# Side-chain changes in a nanobody against a Bsp6I family restriction endonuclease

The target is a Bsp6I family type II restriction endonuclease from Gammaproteobacteria, or possibly one domain of it. Enzymes of this class cut DNA at specific sequences.

Target sequence: MTIANQLNNDDLRHILTAYHHWKILNQTLKKFASRTVNFPEAISEALVCYQLGYIWHNKVKIKTVGDATTLDGKLVEIKATSNFNSDLTSFSPDTKFDILIFARLNLVENKLYLYDLNLNFSQFQQLKVNNTQTILQQQQNGRRPRLRIIETMIIPNNLQPVAVMDLQNLANSLNVNLTQI

Starting design, a 126-residue nanobody: QVQLQESGGGLVQAGGSLTLSCAVSGLTFLNNTTGWFRQAPGKEREFVAAIKRLSGSTYYTDSVKGRFTISRDNAKNTVFLQMNSLKPEDTAVYYCAAAEVVEYGRYGRLSAYDYWGQGTQVTVSS

Folding the sequences together gives this model.
């Protein structure tokens, strides 16, 4: 991957426009339905890659394991939640990574909190998903492990974000009109 | 067209303070990074601190944490390094550096920065 494949200001403008439309979509759905659309991976991954300087696989149209790649070729897995207070984050049975980033959206603030969980893949696989099973055991059985990252990793360890993205201020800086339909 | 102009260096007694400034222009990416490096006589250039334009996230080498503060005035496109509790070991030429994109975890690498200032001398007398 070359630096020319990095997300630029024009890409960020489109991502922030998509973020605004996603919020409007959910506001509209909430008027008549209990089910909404989860924070889309295409938006959360792009925002993380823009902020942290990763090569987003979806931008470069390269099919490979993981969501992004560092400049020196390490694999990045990105997970996100739009529930700031609690999560139930699932992983595919074939998930592999060198770096795990968790993006925690505060919808009230319009801020995205980015955490490096500081886990290598071996440490990740040893985590318990319940009283009797590890992530590795669930992956070996073809199951999708689920973790409560906020409650078990962030809050107990007072883990600090490596970046906080103020999405409203970013939109203002790019002259993105978040109020027009 | 990127231009970096340092100022604020000088001679100060140990325990004193100085503020370095870097006027930055010509960068196009909103999430650009500006940092400070220093080079003492006979030593390699080393990372001091960095700040990202949009998030305001800051990064410091361990030896300056709690004593140095990097900050940014976006209206003036100026990055500051406030240096408190200065020690003779802080004596060096201080360089402002910048890049359009710096990957998380690479802020201390010289090769991550494409643009460099001329340097300003800081001398801390004992």
């Amino acid at each position: 991957m070359t630096i020319a494949n990095q997300l630029n200001n024009d890409d960020l403008r489109h991502i922030l426009t998509a973020y605004h439309h996603w919020k409007i979509l959910n506001q509209t759905l909430k008027k008549f339905a209990s089910r909404t659309v989860n924070f889309p991976e295409a938006i959360s991954e792009a925002l993380v890659c823009y902020q942290l300087g990763y090569i987003w696989h979806n931008k470069v149209k390269i099919k490979t394991v993981g969501d992004a790649t560092t400049l020196d070729g390490k694999l990045v897995e990105i997970k996100a939640t739009s529930n700031f207070n609690s999560d139930l984050t699932s992983f595919s049975p074939d998930t592999k990574f060198d770096i795990l980033i968790f993006a925690r959206l505060n919808l009230v603030e319009n801020k995205l909190y980015l955490y490096d969980l500081n886990l290598n893949f071996s440490q990740f696989q040893q985590l318990k998903v319940n009283n009797t099973q590890t992530i590795l055991q669930q992956q070996q059985n073809g199951r999708r492990p689920r973790l409560r990252i906020i409650e078990t990793m962030i809050i107990p360890n007072n883990l600090q974000p490596v970046a906080v993205m103020d999405l409203q201020n970013l939109a203002n800086s790019l002259n993105v009109n978040l109020t027009q339909i | 067209q990127v231009q970096l102009q340092e100022s604020g260096g000088g001679l100060v007694q140990a325990g004193g303070s100085l503020t370095l400034s870097c006027a930055v222009s010509g960068l196009t990416f909103l999430n650009n990074t500006t940092g400070w490096f220093r080079q003492a006589p006979g030593k390699e250039r080393e990372f001091v601190a960095a700040i990202k334009r949009l998030s305001g996230s800051t990064y410091y080498t361990d030896s300056v944490k709690g004593r140095f503060t990097i900050s940014r005035d976006n209206a003036k496109n100026t990055v500051f390094l406030q240096m408190n509790s200065l020690k003779p070991e802080d004596t060096a030429v201080y360089y402002c550096a910048a890049a359009e994109v710096v990957e998380y975890g690479r802020y201390g690498r010289l090769s991550a920065y494409d643009y460099w200032g001329q340097g300003t001398q800081v001398t801390v007398s004992s």

The site on the target spans the N-terminal stretch around Q6 to N9, the helix end at Y50 to L52, and the helix carrying N169 to L174, along with nearby strands and loops. Both chains are numbered sequentially, so nanobody positions do not follow an antibody numbering scheme.

Nothing here was measured: every structure and every effect on binding is a prediction. Each mutant was built from the best design up to that point, called the parent sequence, and compared with it.

## Mutant 1: K52H and E103T

The binder's K52, in CDR2, only grazed target Q51. Its E103, in CDR3, rested against target Y54, T70 and L71 and hydrogen-bonded to the L71 backbone, though it also sat near the like charge of D72.

The calculation strongly disfavored this mutant, and the parent sequence stayed. No reliable binding arrangement emerged. Threonine may have been too short to replace glutamate's contacts, but the histidine could also have been responsible.

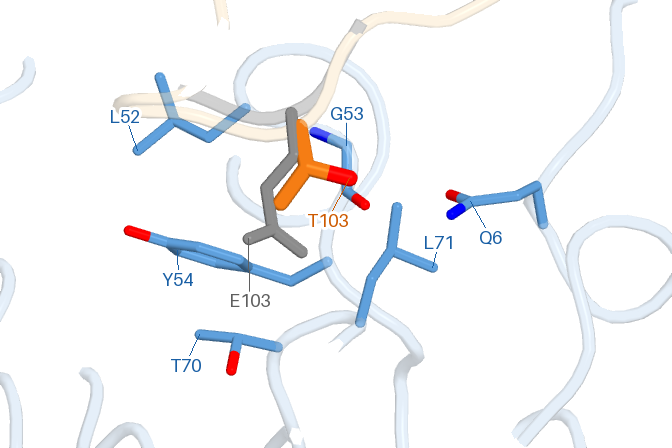
E103T overlaid on the parent's pose near target Y54, T70 and L71, with the old side chain gray, the new one orange and target residues blue, as in all close-ups. Each close-up shows one of several predicted models, with close polar atoms joined by dashes; the text counts only contacts that most of the models share.

## Mutant 2: F29R and K52Y

In CDR1, the binder's F29 lay against target N8. K52 still made only glancing contact with target Q51.

This mutant was more likely to bind, by the model, and became the parent sequence. R29 hydrogen-bonded to the backbone of target L7 and Y50 and leaned on Y50, while Y52 remained marginal. Elsewhere, binder S57 and Y59 bonded to the target's V162 backbone, and R109 formed a salt bridge with target D72. Binder E103 was no longer close to D72, and Y104 lost a hydrogen bond to target D116.

Arginine can donate hydrogen bonds to backbone carbonyls, which phenylalanine's ring cannot. That made it a plausible source of the gain, although this pair did not separate the two changes.

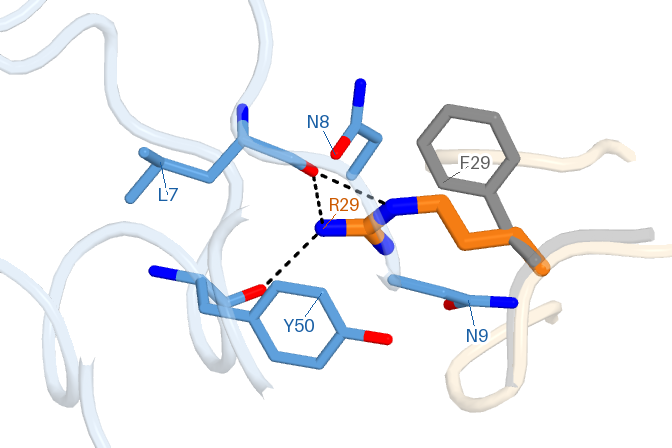
F29R with target L7, N8, N9 and Y50.

## Mutant 3: L54F

The binder's L54, in CDR2, sat against target Y50 and L170.

The calculation favored phenylalanine, which was carried forward. The ring lay along the target helix at N169, L170 and S173, giving up the Y50 contact. Binder L30 also touched target S173, and binder N31 traded a hydrogen bond with the target's Q51 backbone for one with its side chain. The broader, flatter residue probably covered this helix face better than leucine had.

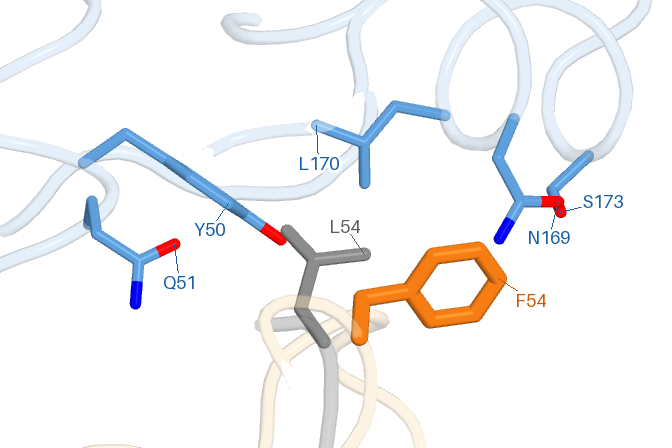
L54F with target Y50, N169, L170 and S173.

## Mutant 4: Y52S and R53G

Both changes fell in CDR2, where the binder's Y52 brushed target Q51 and R53 had no lasting contact with the target.

By the model, the mutant was more likely to bind, so it became the parent sequence. S52 and G53 each only skimmed target Q51, but their neighbors rearranged. Binder S55 switched its hydrogen bond from target Q51 to the D166 backbone, and S57 exchanged its bond to the V162 backbone for contact with A163. The salt bridge from binder R109 to target D72 disappeared, and binder E103 was again near D72.

These contacts did not clearly explain the gain. Removing two bulky side chains may have let the loop settle more comfortably.

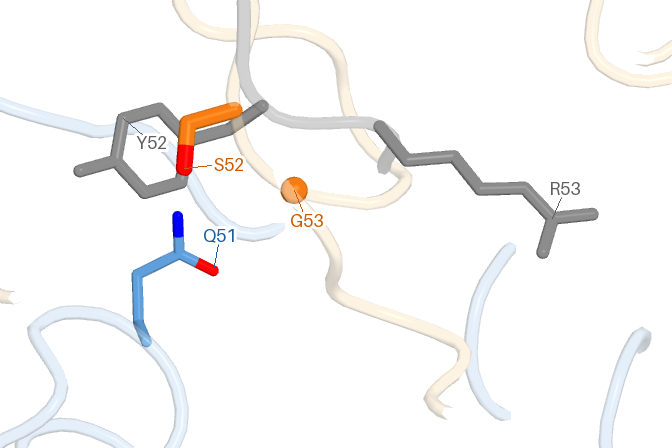
Y52S and R53G beside target Q51.

## Mutant 5: S55G

The binder's S55, in CDR2, hydrogen-bonded to the backbone of target D166.

The mutant was about as likely to bind as before, by the model, and the parent sequence was retained. G55 made no persistent target contact. The serine's bond was apparently worth little, perhaps because water could satisfy the same groups, or because glycine's flexibility offset the loss.

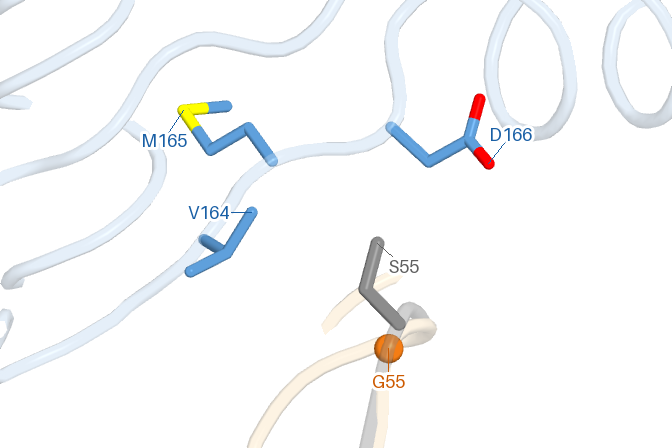
S55G near target V164, M165 and D166.

## Mutant 6: R29I

The binder's R29 tied CDR1 to the backbone of target L7 and Y50 and also rested on Y50.

Isoleucine was heavily disfavored by the calculation and was dropped. The model could not place the nanobody with confidence. A short, branched hydrocarbon has neither arginine's reach nor its hydrogen-bond donors, and losing them was the likely cause.

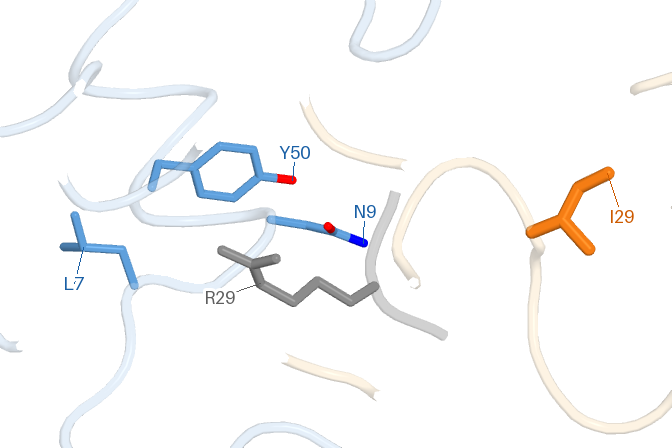
R29I overlaid on the parent's pose, with target L7, N9 and Y50.

## Mutant 7: Y104V

The binder's Y104, in CDR3, made a backbone-to-backbone hydrogen bond with target L52. Its side chain nestled against target L52, D116 and V162, and in this parent it again hydrogen-bonded to D116.

With valine, the nanobody was far less likely to bind, by the model, and tyrosine stayed. No dependable complex was predicted. Valine could in principle keep the backbone bond, so the loss probably reflected the missing ring and hydroxyl.

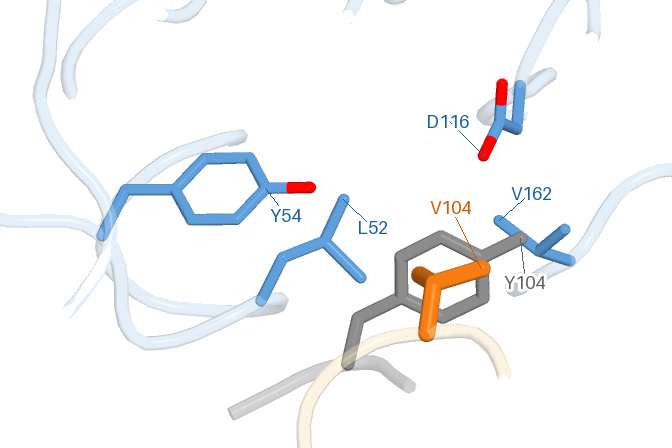
Y104V with target L52, Y54, D116 and V162.

## Mutant 8: R29F

This change restored the starting residue at binder position 29, replacing the arginine that contacted target Y50 and bonded to the L7 and Y50 backbone.

The calculation disfavored the reversion by a wide margin, leaving the parent sequence in place. The nanobody had no well-defined position on the target. Phenylalanine had been compatible with a docked pose in the starting design, so its effect evidently depended on the rest of the sequence. In this background, arginine's polar tip seemed to supply something that bulk alone could not.

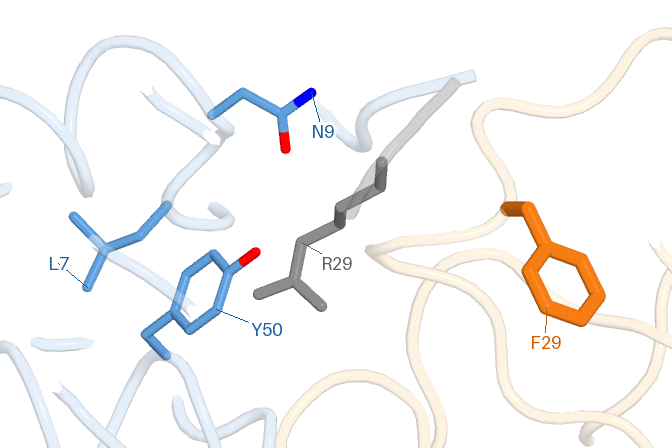
R29F overlaid on the parent's pose, with target L7, N9 and Y50.

## Mutant 9: N31V and E103S

In CDR1, the binder's N31 touched target Y50, bonded to it through its own backbone, and hydrogen-bonded to Q51. Binder E103 lay against target Y54, T70 and L71 and bonded to the L71 backbone, with D72 nearby.

This pair was much less likely to bind, by the model, and was discarded. No trustworthy pose was found. Valine lacks asparagine's amide and serine lacks glutamate's length, so either could have done the damage. As in mutant 1, removing the charge near target D72 was not enough to make the pair favorable.

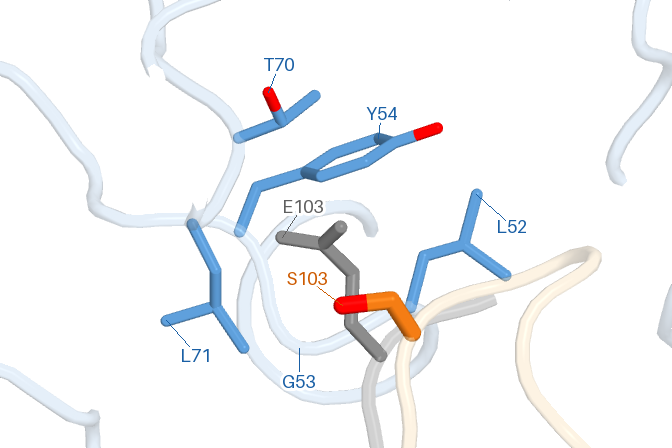
E103S overlaid on the parent's pose, with target Y54, T70 and L71.

## Mutant 10: Y104R and Y115H

Both changes were in CDR3. The binder's Y104 filled the space by target L52, D116 and V162, bonding to D116 and the L52 backbone, whereas Y115 had no regular target contact.

The calculation came out strongly against the mutant, and neither change was kept. Its placement on the target was uncertain. Loss of the ring at 104 was the more obvious suspect, although Y115 might have helped support the loop.

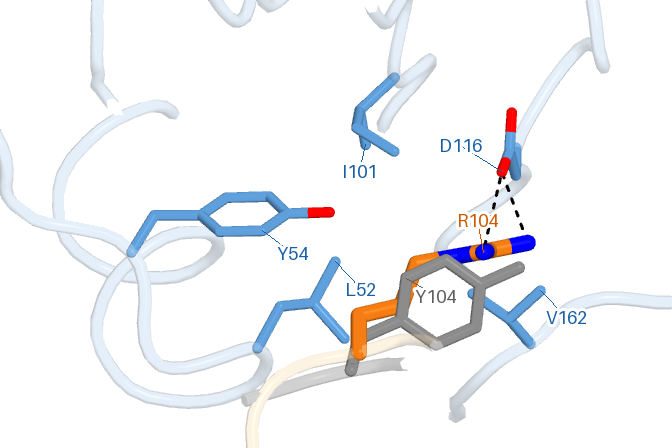
Y104R with target L52, Y54, D116 and V162.

## Mutant 11: S55G and T58I

In CDR2, the binder's S55 bonded to the target's D166 backbone, while T58 made no consistent target contact.

The calculation favored this combination, making it the new parent sequence. Neither G55 nor I58 held a contact with the target. However, binder S52 and S57 both gained hydrogen bonds to target Q51, and S57 left target A163.

Since S55G alone had been neutral in the same parent, the gain pointed to T58I, by itself or together with the glycine. The effect was presumably indirect, through the way the loop presented its serines.

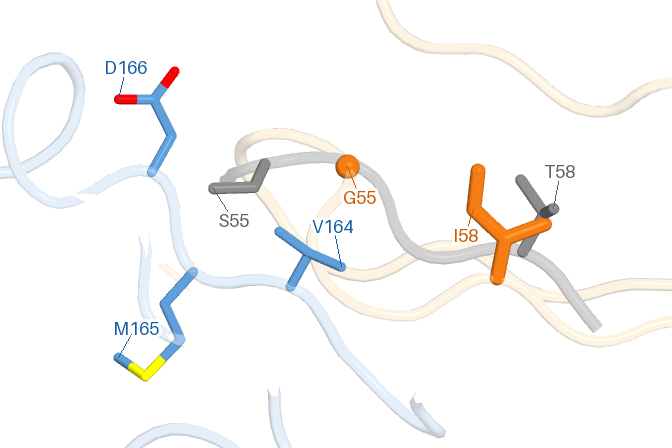
S55G and T58I, with target V164, M165 and D166.

## Mutant 12: R29L and G56Y

The binder's R29 still engaged target Y50 and the L7 and Y50 backbone. G56, in CDR2, formed a main-chain hydrogen bond with the backbone of target V164.

By the model, binding became far less likely, so the parent sequence stood. L29 had no stable contact. Y56 lay against target V164 and D166 but lacked the backbone bond, and binder S52 lost its bond to target Q51. Given mutants 6 and 8, losing the arginine may have been sufficient, so the cost of the tyrosine remained unclear.

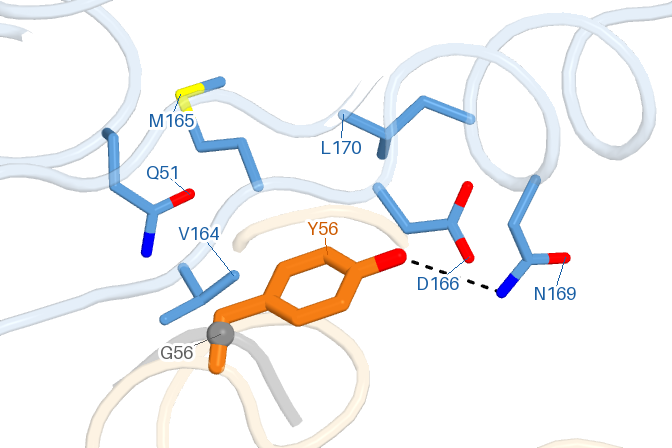
G56Y with target Q51, V164, M165 and D166.

## Mutant 13: L30G and Y113F

The binder's L30, in CDR1, fitted against target L170, S173 and L174, and its backbone bonded to target N9. Binder Y113, in CDR3, had no sustained contact with the target.

The mutant was sharply disfavored by the calculation and was not taken further. No convincing docking was obtained. Glycine removed a hydrophobic side chain from a leucine-rich patch and probably loosened CDR1. That seemed a likelier cause than the loss of Y113's hydroxyl, though neither change was tested alone.

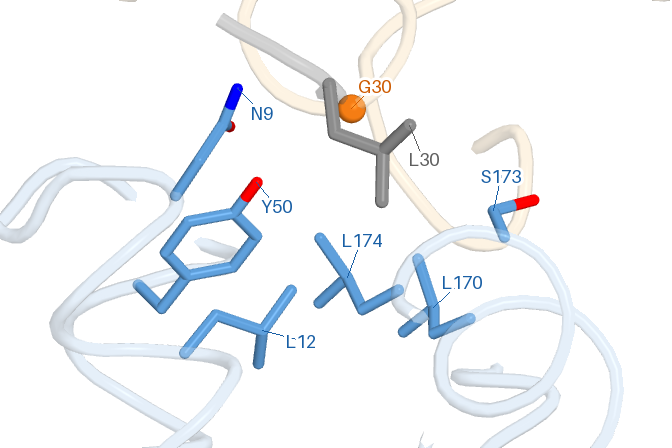
L30G overlaid on the parent's pose, with target N9, L170, S173 and L174.

## Mutant 14: S52A and Y104R

The binder's S52 hydrogen-bonded to target Q51. Binder Y104 lay among target L52, D116 and V162, with bonds to D116 and the L52 backbone.

The model rated this mutant much less likely to bind, and the parent sequence was unchanged. R104 kept the backbone bond and the same neighbors, and it formed a salt bridge with target D116. A52 made no lasting contact, and binder S57 moved its bond from target Q51 to the V162 backbone.

A plausible salt bridge thus did not guarantee a better design. The lost Q51 bonds, a poorer fit of flexible arginine between hydrophobic residues, or both could have been responsible.

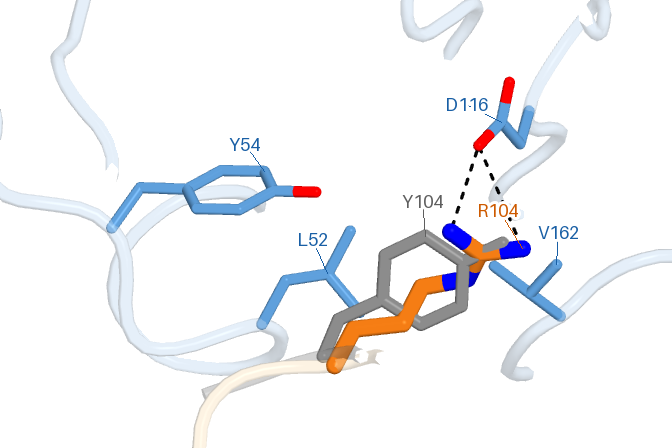
Y104R shown among target L52, Y54, D116 and V162.

## Mutant 15: N31L

The binder's N31 rested on target Y50, bonded to it through its own backbone, and hydrogen-bonded to target Q51.

Leucine was strongly disfavored by the calculation, so asparagine remained. The nanobody shifted on the target and L31 held no contact. Binder T28 lost its backbone bond to target N9, and R29 lost its bonds to the target's L7 and Y50 backbone. Leucine is close to asparagine in size, which suggested that the polar amide helped hold CDR1 in register.

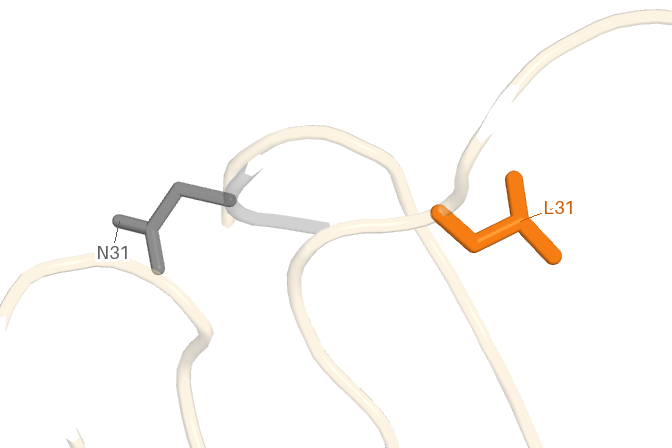
N31L with the parent overlaid on the mutant's pose, where no target residue is close enough to be drawn.

## What the predictions favor at this site

The best design overall was mutant 11, which differed from the start by F29R, K52S, R53G, L54F, S55G and T58I. It was far more likely to bind than the starting design, by the model, and its interface was predicted with confidence.

Final sequence: QVQLQESGGGLVQAGGSLTLSCAVSGLTRLNNTTGWFRQAPGKEREFVAAISGFGGSIYYTDSVKGRFTISRDNAKNTVFLQMNSLKPEDTAVYYCAAAEVVEYGRYGRLSAYDYWGQGTQVTVSS

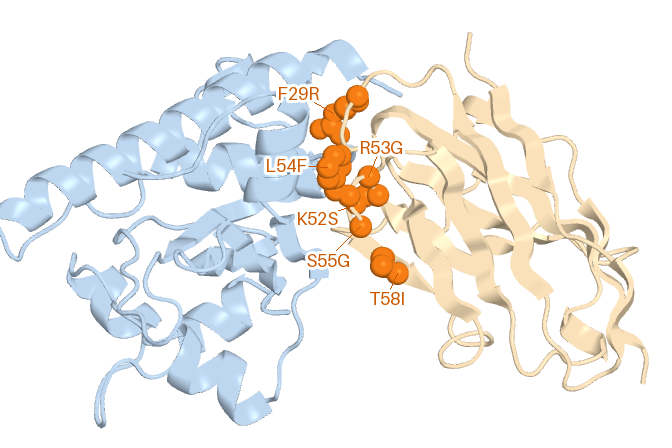
The whole final complex, with the target pale blue, the binder pale orange and side chains that differ from the start as orange spheres.

In CDR1, the predictions favor a long hydrogen-bond donor, R29, reaching the target's L7 and Y50 backbone, and a small amide, N31, beside target Y50 and Q51. Between them, hydrophobic L30 covers the helix at target L170 and L174, though its support comes only from a paired change.

In CDR2, they favor an aromatic F54 against target N169, L170 and S173. The best design surrounds it with small residues: S52 and S57 bond to target Q51, and G56 meets the target's V164 backbone. I58 appears to help without touching the target, while the serine at 55 is dispensable.

In CDR3, they favor Y104, with its ring by target L52 and V162 and its hydroxyl at D116. E103 seems worth keeping despite nearby target D72, although it was never changed alone.

The clearest changes to avoid, by the model, are hydrophobic replacements for R29 or N31 and shrinking Y104 to valine. Arginine at 104, shorter residues at 103, glycine at 30 and tyrosine at 56 appeared only in disfavored pairs, so the case against each is less certain.